Student: The target is a BTB domain-containing protein from Deefgea, possibly just one domain of it: MAEIKLKRTTWRGAILLEGTEPLMVKVSQASENQLELTSPNALPLDVVMRFYLDVLDASRKNHEYIPMKVKVAESVLVASAHVFRSKLKITQIDEKPLAMLKTALDALN

The starting binder is a nanobody, numbered sequentially along its chain: QVQLQESGGGLVQAGGSLRLSCAASGSLSSTSITTWYRQAPGKQREWVATMIGNRAVGYASSVEGRFTLSRDNAKNTVYLQMNSLKPEDTAVYYCNLYQYDVNYWGQGTQVTVSS

This is the structural model for those sequences.
Amino acid sequence: MAEIKLKRTTWRGAILLEGTEPLMVKVSQASENQLELTSPNALPLDVVMRFYLDVLDASRKNHEYIPMKVKVAESVLVASAHVFRSKLKITQIDEKPLAMLKTALDALN
Amino acid sequence: QVQLQESGGGLVQAGGSLRLSCAASGSLSSTSITTWYRQAPGKQREWVATMIGNRAVGYASSVEGRFTLSRDNAKNTVYLQMNSLKPEDTAVYYCNLYQYDVNYWGQGTQVTVSS
């Protein structure tokens, strides 16, 4: 199986847990099945969370949302920056959102 | 620069309804985030509901099933429909708009629910 490479991004997103305020995050790297992001708060491990990824569309002039479900695989506190750096797996993404993600990833290079 | 104005608050009896409006002076983007908060006297401000673009994405458990977000793009306005109001919903309600890395706040609108 070919390894999918993470690409550097300046994207942003929102992490949603039921009954709680959305958490705004910065996405530093992404692929078709993984995200690396920073957040001001610790994220729960092994909890499936809804996620909205804010990307530029094909025209590179308009922003679009890509909805998905994610789970935190790893997380570390970066004490000097007072942020948490986390690696997330994309556990569920529908066909149309996935096509949007692939298009946005292709535009990064 | 966007300015926000909340309206629609007032006094209502328990079980009643109110619709709050959060009107923006400029266009709301398709990825704008509108959040309602409320603050009762002597309490910390609490999250109520959040809309991303035209999609309501979450409600506080205390209001879920009773409050509904909607948006009118032609009027650049987000609405919070509040049904089955309870005395514990009494608070000043604030609208926040997050758009292009900037947070904009309104002045708040008072909601008072009598028993």
């Amino acid at each position: 199986m070919a390894e999918i490479k993470l690409k550097r991004t300046t994207w942003r997103g929102a992490i949603l847990l039921e009954g709680t305020e959305p958490l705004m995050v910065k996405v530093s790297q992404a692929s078709e099945n993984q995200l690396e992001l920073t957040s001001p708060n610790a994220l729960p491990l092994d909890v499936v969370m809804r996620f909205y990824l804010d990307v530029l569309d094909a025209s590179r002039k308009n922003h679009e949302y890509i909805p998905m479900k994610v789970k935190v695989a790893e997380s570390v506190l970066v004490a000097s920056a007072h942020v948490f750096r986390s690696k997330l797996k994309i556990t569920q993404i529908d066909e149309k959102p996935l096509a949007m993600l692939k298009t946005a990833l292709d535009a990064l290079n | 620069q966007v300015q926000l104005q909340e309206s629609g608050g007032g006094l209502v009896q328990a079980g009643g309804s109110l619709r709050l409006s959060c009107a923006a002076s400029g266009s709301l983007s398709s990825t704008s985030i509108t959040t309602w908060y409320r603050q009762a006297p002597g309490k910390q401000r609490e999250w109520v509901a959040t809309m991303i673009g035209n999609r309501a994405v979450g409600y506080a458990s205390s209001v879920e099933g009773r409050f509904t977000l909607s948006r009118d793009n032609a009027k650049n306005t987000v609405y919070l429909q509040m049904n089955s109001l309870k005395p514990e919903d009494t608070a000043v309600y604030y609208c926040n708009l997050y758009q292009y890395d900037v947070n904009y706040w309104g002045q708040g609108t008072q909601v008072t629910v009598s028993s």

How does it sit?

Tutor: Every structure and binding outcome here is computed, not measured. The nanobody lies across several target strands and the loop from L17 to P22. In CDR1, T31 nestles among target D54, H63, E64 and Y65. In CDR2, I52 meets target Y52 and Y65. Framework W47 covers the target loop and Y37 hydrogen-bonds to its E21, while CDR3's D101 forms a salt bridge with target R12.

Student: Would G58→Q, in CDR2, strengthen the binder's grip?

Tutor: Yes, predicted binding strengthens greatly. Glycine had no steady contact. Glutamine rests against target L16 and P22 and hydrogen-bonds to target R50 and the L17 backbone. Binder V57 loses its contacts, but I52 and A56 gain some. A long side chain with an amide tip seems to suit this mix of greasy and polar partners. This becomes the parent sequence for the next trial.

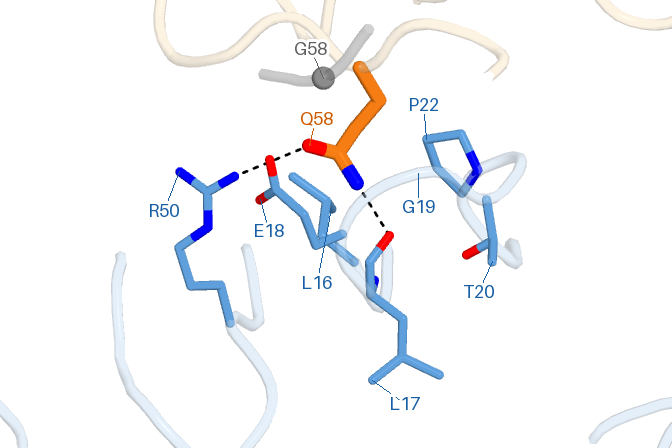
G58→Q near target L16, L17, P22 and R50, with the old side chain gray, the new one orange and target residues blue. In every panel, a dashed line is a polar contact in that particular model; some don't hold up in repeat predictions, and the text doesn't count them.

Student: How does the nearby A56→G substitution alter the interaction?

Tutor: The predicted interaction is diminished. Alanine's methyl group leans on target Y52, and glycine hardly reaches it. Losing that small nonpolar contact, or loosening the loop, could explain the drop. A56 stays.

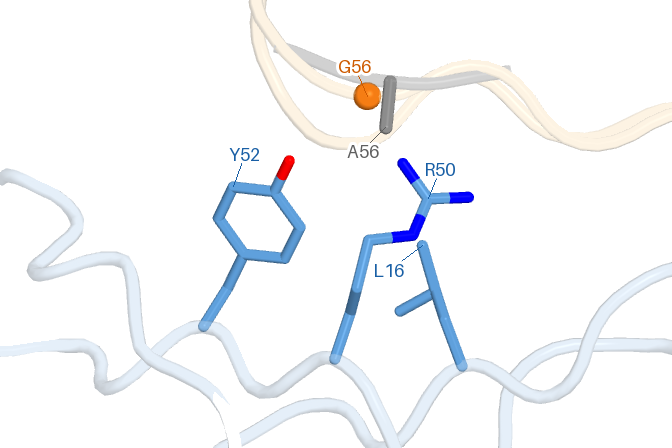
A56→G beside target L16, R50 and Y52.

Student: I only have budget for variants predicted to improve binding. Does S30→N with I52→L qualify?

Tutor: It qualifies; predicted binding goes up. In CDR1, N30 keeps serine's hydrogen bond to the target H63 backbone and adds one to target E64. L52 still meets target L16, Y52 and Y65, but trades P22 for A14. Leucine's different branching may fit that hydrophobic patch better, though neither substitution can claim the credit alone. Both enter the parent sequence.

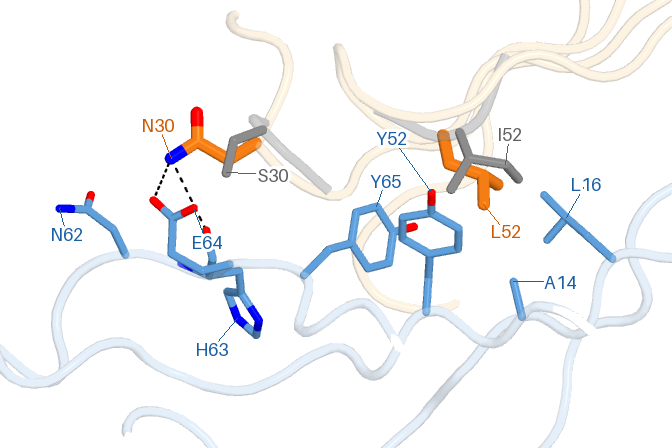
I52→L and S30→N with target A14, L16, Y52, H63, E64 and Y65.

Student: Would N30→M, L52→M, R55→T and Q58→N tighten the grip?

Tutor: No, the modelled grip is far weaker. M30 loses asparagine's hydrogen bonds, and M52 misses target A14. T55 keeps arginine's bond to the target Y65 backbone, but the shorter N58 gives up P22 and bonds to the T20 backbone instead of L17. Binder T31 also loses target D54. The blame could lie in several places, and the parent sequence stands.

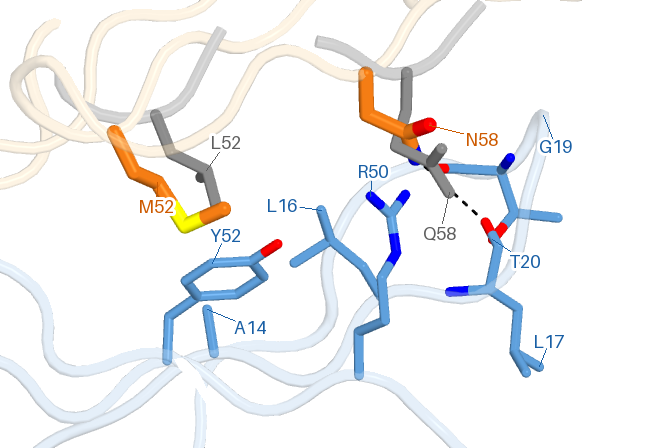
Q58→N and L52→M near target A14, L16, L17, T20 and Y52.

Student: What does L52→Y alone do to the interaction?

Tutor: It is predicted to diminish it. The new ring reaches target P22 but loses Y65. Binder N30 and R55 lose their hydrogen bonds to the target backbone, and W47 comes off P22. The bulkier side chain probably unsettles its neighbours, so leucine remains.

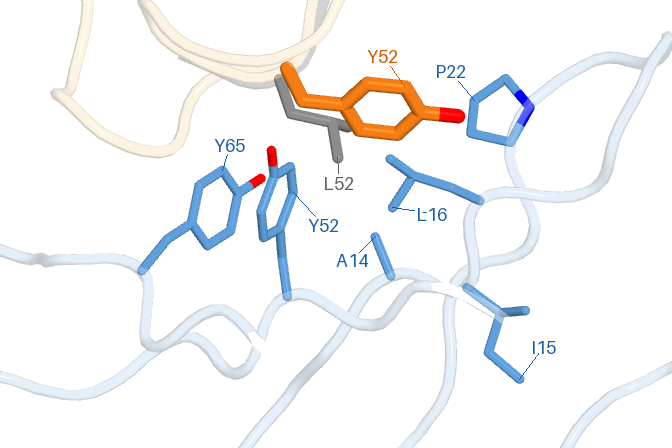
L52→Y among target A14, L16, P22, Y52 and Y65.

Student: Does the combination of T31→G, T35→V, T50→L and G53→L earn a place in my budget?

Tutor: It doesn't; predicted binding falls sharply, and no reliable pose emerges. In the parent sequence, T31 hydrogen-bonds to target D54 and T50 touches P22, while T35 and G53 only graze the target. Stripping away T31's side chain is a plausible cause, but this trial cannot isolate it. None is kept.

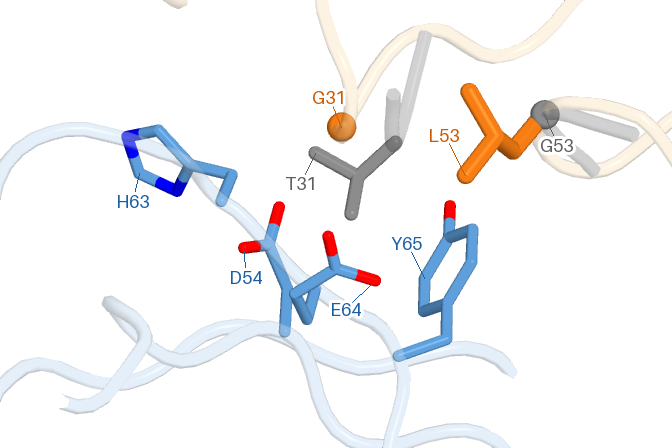
T31→G and G53→L laid onto the parent's pose, near target D54, H63, E64 and Y65.

Student: Would N30→G, I33→V, R55→I and V57→E strengthen the hold?

Tutor: Yes, the predicted hold is stronger. I55 gives up arginine's hydrogen bond but keeps target Y52 and Y65 and adds P67, a run of rings suited to a nonpolar side chain. V33 touches target M24 as isoleucine did, position 57 still has no steady contact, and G30 loses asparagine's hydrogen bonds. I55 is a tempting explanation, but it is not tested alone. All four join the parent sequence.

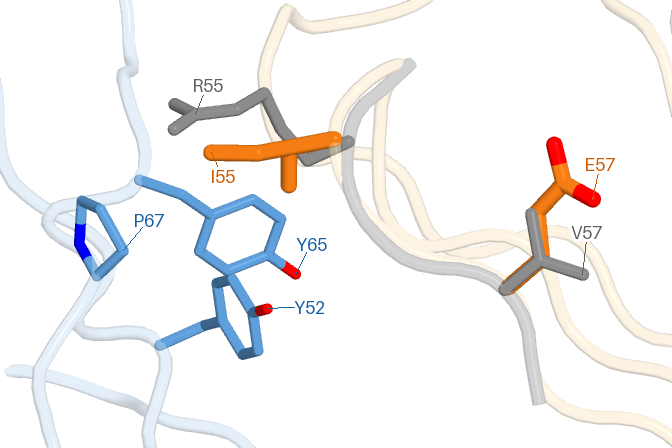
R55→I and V57→E with target Y52, Y65 and P67.

Student: How do G30→A, G53→A, A56→T and Y98→E change the interaction?

Tutor: It is diminished in the prediction. A30 stays marginal, A53 settles against target Y65, T56 adds a hydrogen bond to target R50, and E98 forms a salt bridge with target R12. However, binder position 98 loses target M24 and I55 loses P67. Perhaps the new polar contacts don't repay the lost nonpolar ones. The parent sequence is unchanged.

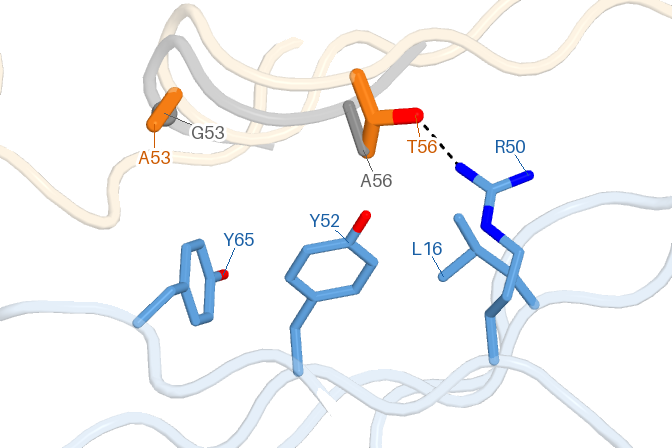
A56→T and G53→A near target L16, R50, Y52 and Y65.

Student: Is a variant with S29→D, T50→I, L52→P and Y100→L worth funding?

Tutor: No; predicted binding goes down. The pose shifts: P52 keeps the target's tyrosines but loses A14 and L16, I50 moves from target P22 to L16, and binder T31 loses target D54 and H63. D29 and L100 make no steady contact. Proline may cover too little of the hydrophobic patch, though it shares the trial with other changes. Nothing carries forward.

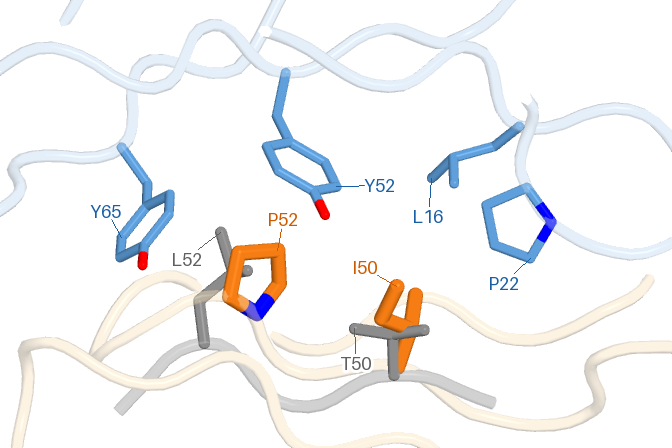
L52→P and T50→I near target L16, P22, Y52 and Y65, with the old binder laid onto the new pose.

Student: Would T50→L, L52→I, Y100→E and D101→S improve the grip?

Tutor: No, the predicted grip weakens greatly, with no trustworthy pose to inspect. Serine cannot replace D101's salt bridge to target R12, and the residues facing target P22 and the hydrophobic patch change too. Isoleucine at 52 allowed a pose in the starting design, so it is unlikely to be the whole explanation. The parent sequence stays.

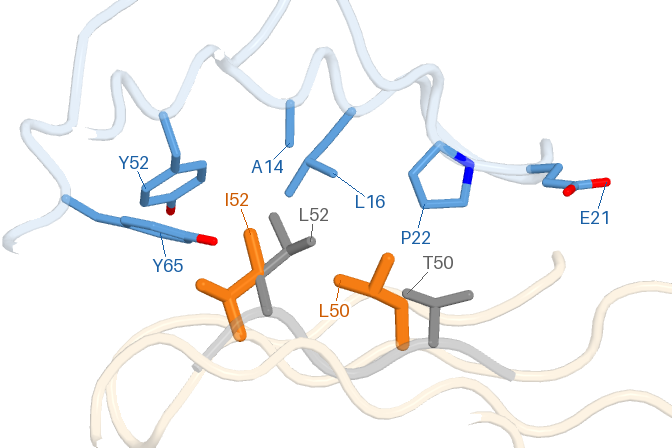
L52→I and T50→L with target A14, L16, P22, Y52 and Y65.

Student: How does T31→F affect the interaction?

Tutor: The computed interaction is greatly diminished. Phenylalanine still touches target D54 and Y65, but loses the hydrogen bonds to both, along with contact with target H63 and E64. Binder I55 also leaves P67. This site appears to want a small side chain with a hydroxyl, which would fit the earlier glycine variant too. T31 is retained.

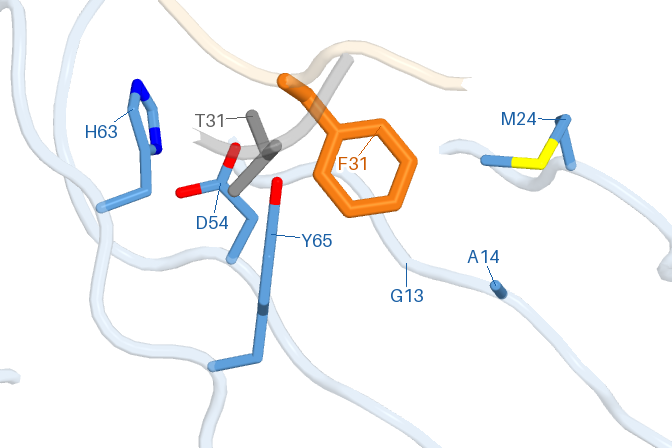
T31→F near target D54, H63 and Y65, with the old binder laid onto the new pose.

Student: Does Y59→N, in CDR2, qualify for the budget?

Tutor: It doesn't; predicted binding is flat. Tyrosine and asparagine both merely brush target G19, so there seems little to gain or lose. The parent sequence keeps Y59.

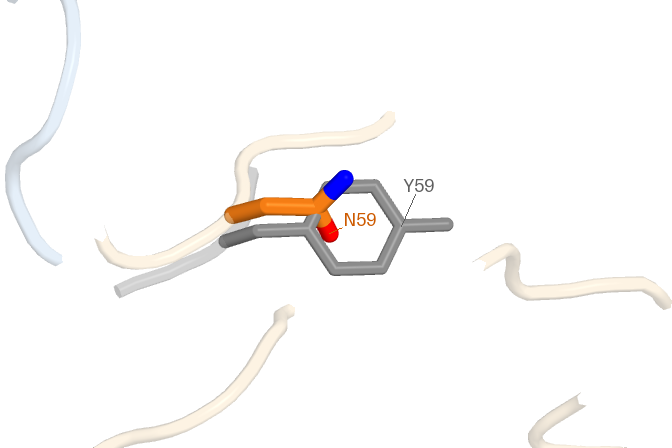
Y59→N, with no target residue close enough to be drawn.

Student: Would G30→N, S32→A, N54→S and Y100→N strengthen the grip?

Tutor: No, predicted binding stays roughly where it was. N30 regains the hydrogen bond to the target H63 backbone, positions 32 and 54 have no steady contact before or after, and position 100 loses only a faint touch on H63. That restored bond seems to matter little, unless the other changes offset it. These are not adopted.

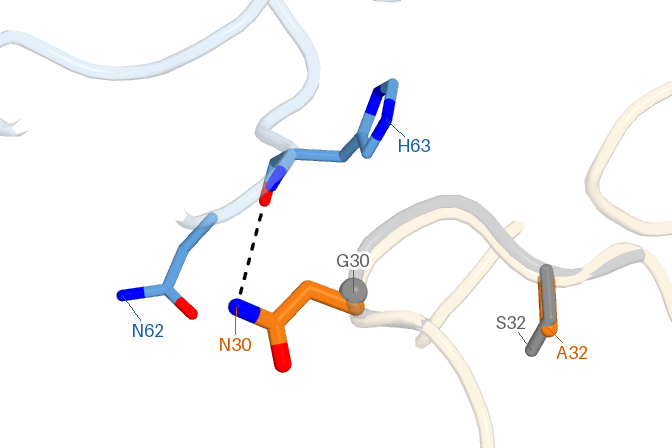
G30→N and S32→A beside target N62 and H63.

Student: What happens to the interaction with S29→L and V33→K, both in CDR1?

Tutor: It is expected to weaken. L29 skims target H63 as serine did, and K33 still lies against target M24, so the contacts don't explain the drop. A charge beside methionine may be unwelcome, but that is a guess. The parent sequence stands.

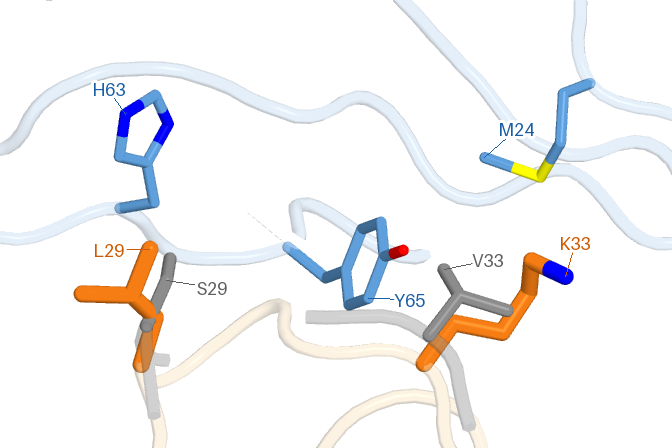
V33→K and S29→L near target M24, H63 and Y65.

Student: Should I spend anything on L52→R?

Tutor: No; predicted binding drops steeply. Arginine adds a hydrogen bond to target Y65 but loses L16, and binder I55 loses target P67. Placing a charge in this hydrophobic patch probably costs more than the bond returns. L52 stays.

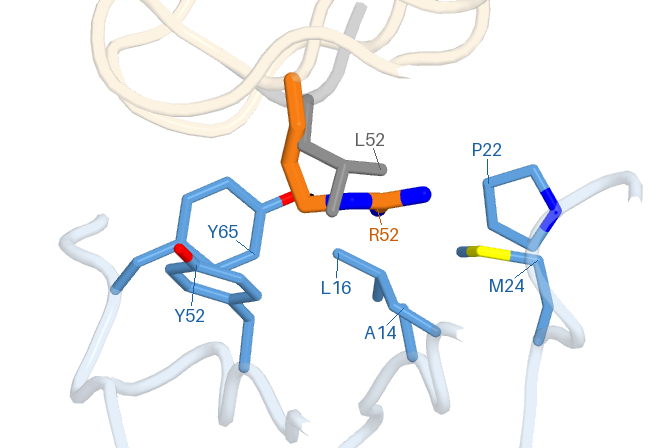
L52→R among target A14, L16, Y52 and Y65.

Student: Would I55→E, Q58→E, Y100→Q and D101→W give a firmer hold?

Tutor: No, the modelled hold is much weaker, and the binder takes a different pose. E55 loses the target's tyrosines and P67. E58 trades target L16, L17 and P22 for salt bridges with R50 and K69. Q100 engages target H63 and Y65, while W101 lies along R12 and M24 to K26 without the old salt bridge. The new contacts apparently cannot replace the original arrangement, so the parent sequence remains.

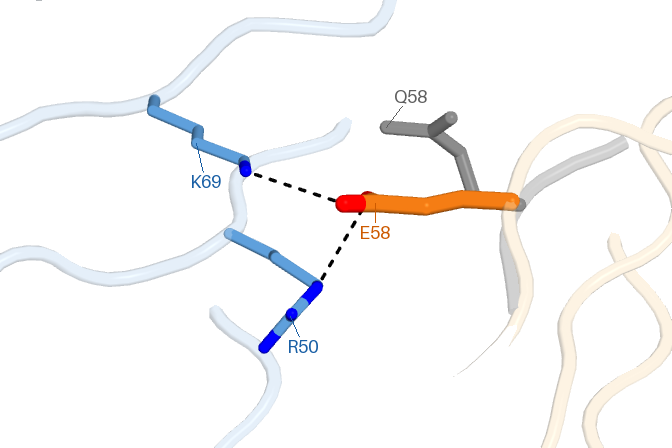
Q58→E with target R50 and K69, with the old binder laid onto the new pose.

Student: How do G30→L, L52→Y, Y59→S and D101→F alter the interaction?

Tutor: The predicted interaction is far poorer, and no dependable pose is found. Tyrosine at binder position 52 was already unfavorable alone, and phenylalanine cannot form D101's salt bridge with target R12. Positions 30 and 59 had only glancing contacts. The individual effects can't be separated, and none is kept.

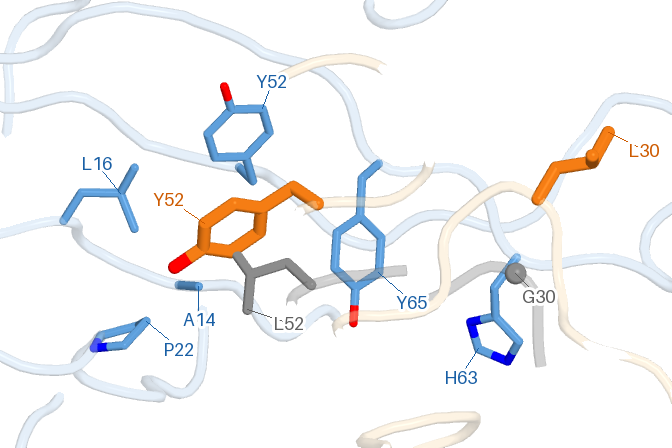
L52→Y and G30→L with target A14, L16, Y52, H63 and Y65.

Student: Does the CDR2 set L52→A, G53→L, I55→Y and A56→G make the budget?

Tutor: It doesn't; predicted binding goes far down. A52 and G56 lose steady contact, L53 barely reaches target Y65, and Y55 keeps only target Y52. Binder T31 also loses its hydrogen bond to D54. Much of the nonpolar cover is gone, which likely explains the fall. The parent sequence is kept.

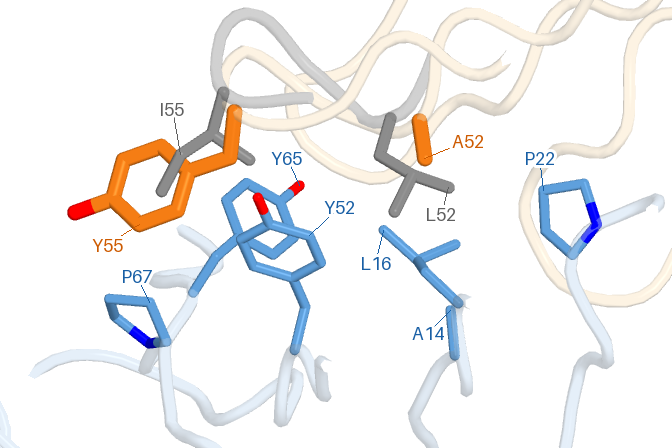
I55→Y and L52→A near target A14, L16, Y52, Y65 and P67.

Student: Which design comes out best overall?

Tutor: The one carrying S30→G, I33→V, I52→L, R55→I, V57→E and G58→Q. It has a confidently modelled interface and is predicted to bind far better than the start. Its sequence is: QVQLQESGGGLVQAGGSLRLSCAASGSLSGTSVTTWYRQAPGKQREWVATMLGNIAEQYASSVEGRFTLSRDNAKNTVYLQMNSLKPEDTAVYYCNLYQYDVNYWGQGTQVTVSS

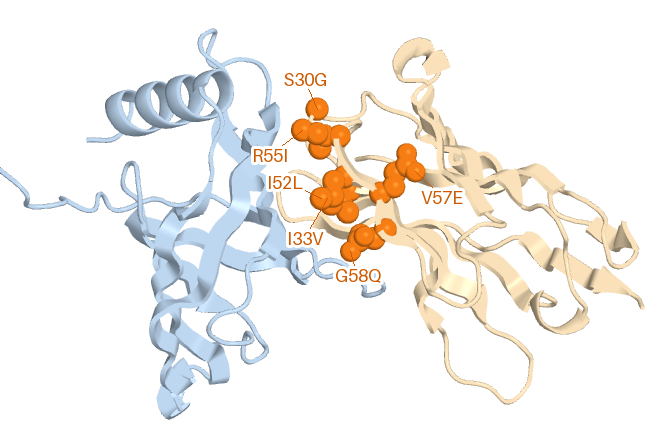
The final complex, with the target pale blue, the binder pale orange and side chains that differ from the start as orange spheres.

Student: So what does this target want from a binder?

Tutor: The predictions favor nonpolar cover with a few well-placed polar groups. Binder position 52 suits leucine, against target A14, L16, Y52 and Y65, with I55 and A56 extending the cover. Position 58 suits glutamine, which spans target L16 and P22 and bonds to the L17 backbone. Position 31 suits threonine, small and able to hydrogen-bond to target D54.

Around these, the favored design keeps Y37, W47 and T50 on the target loop, V33 and Y98 on target M24, and D101 paired with target R12, although none of those is tested alone. Positions 32, 54 and 59 look tolerant.

The predictions argue against a bulky ring at 31, tyrosine or arginine at 52, and glycine at 56. They also caution against giving up nonpolar contact just to add a hydrogen bond or salt bridge.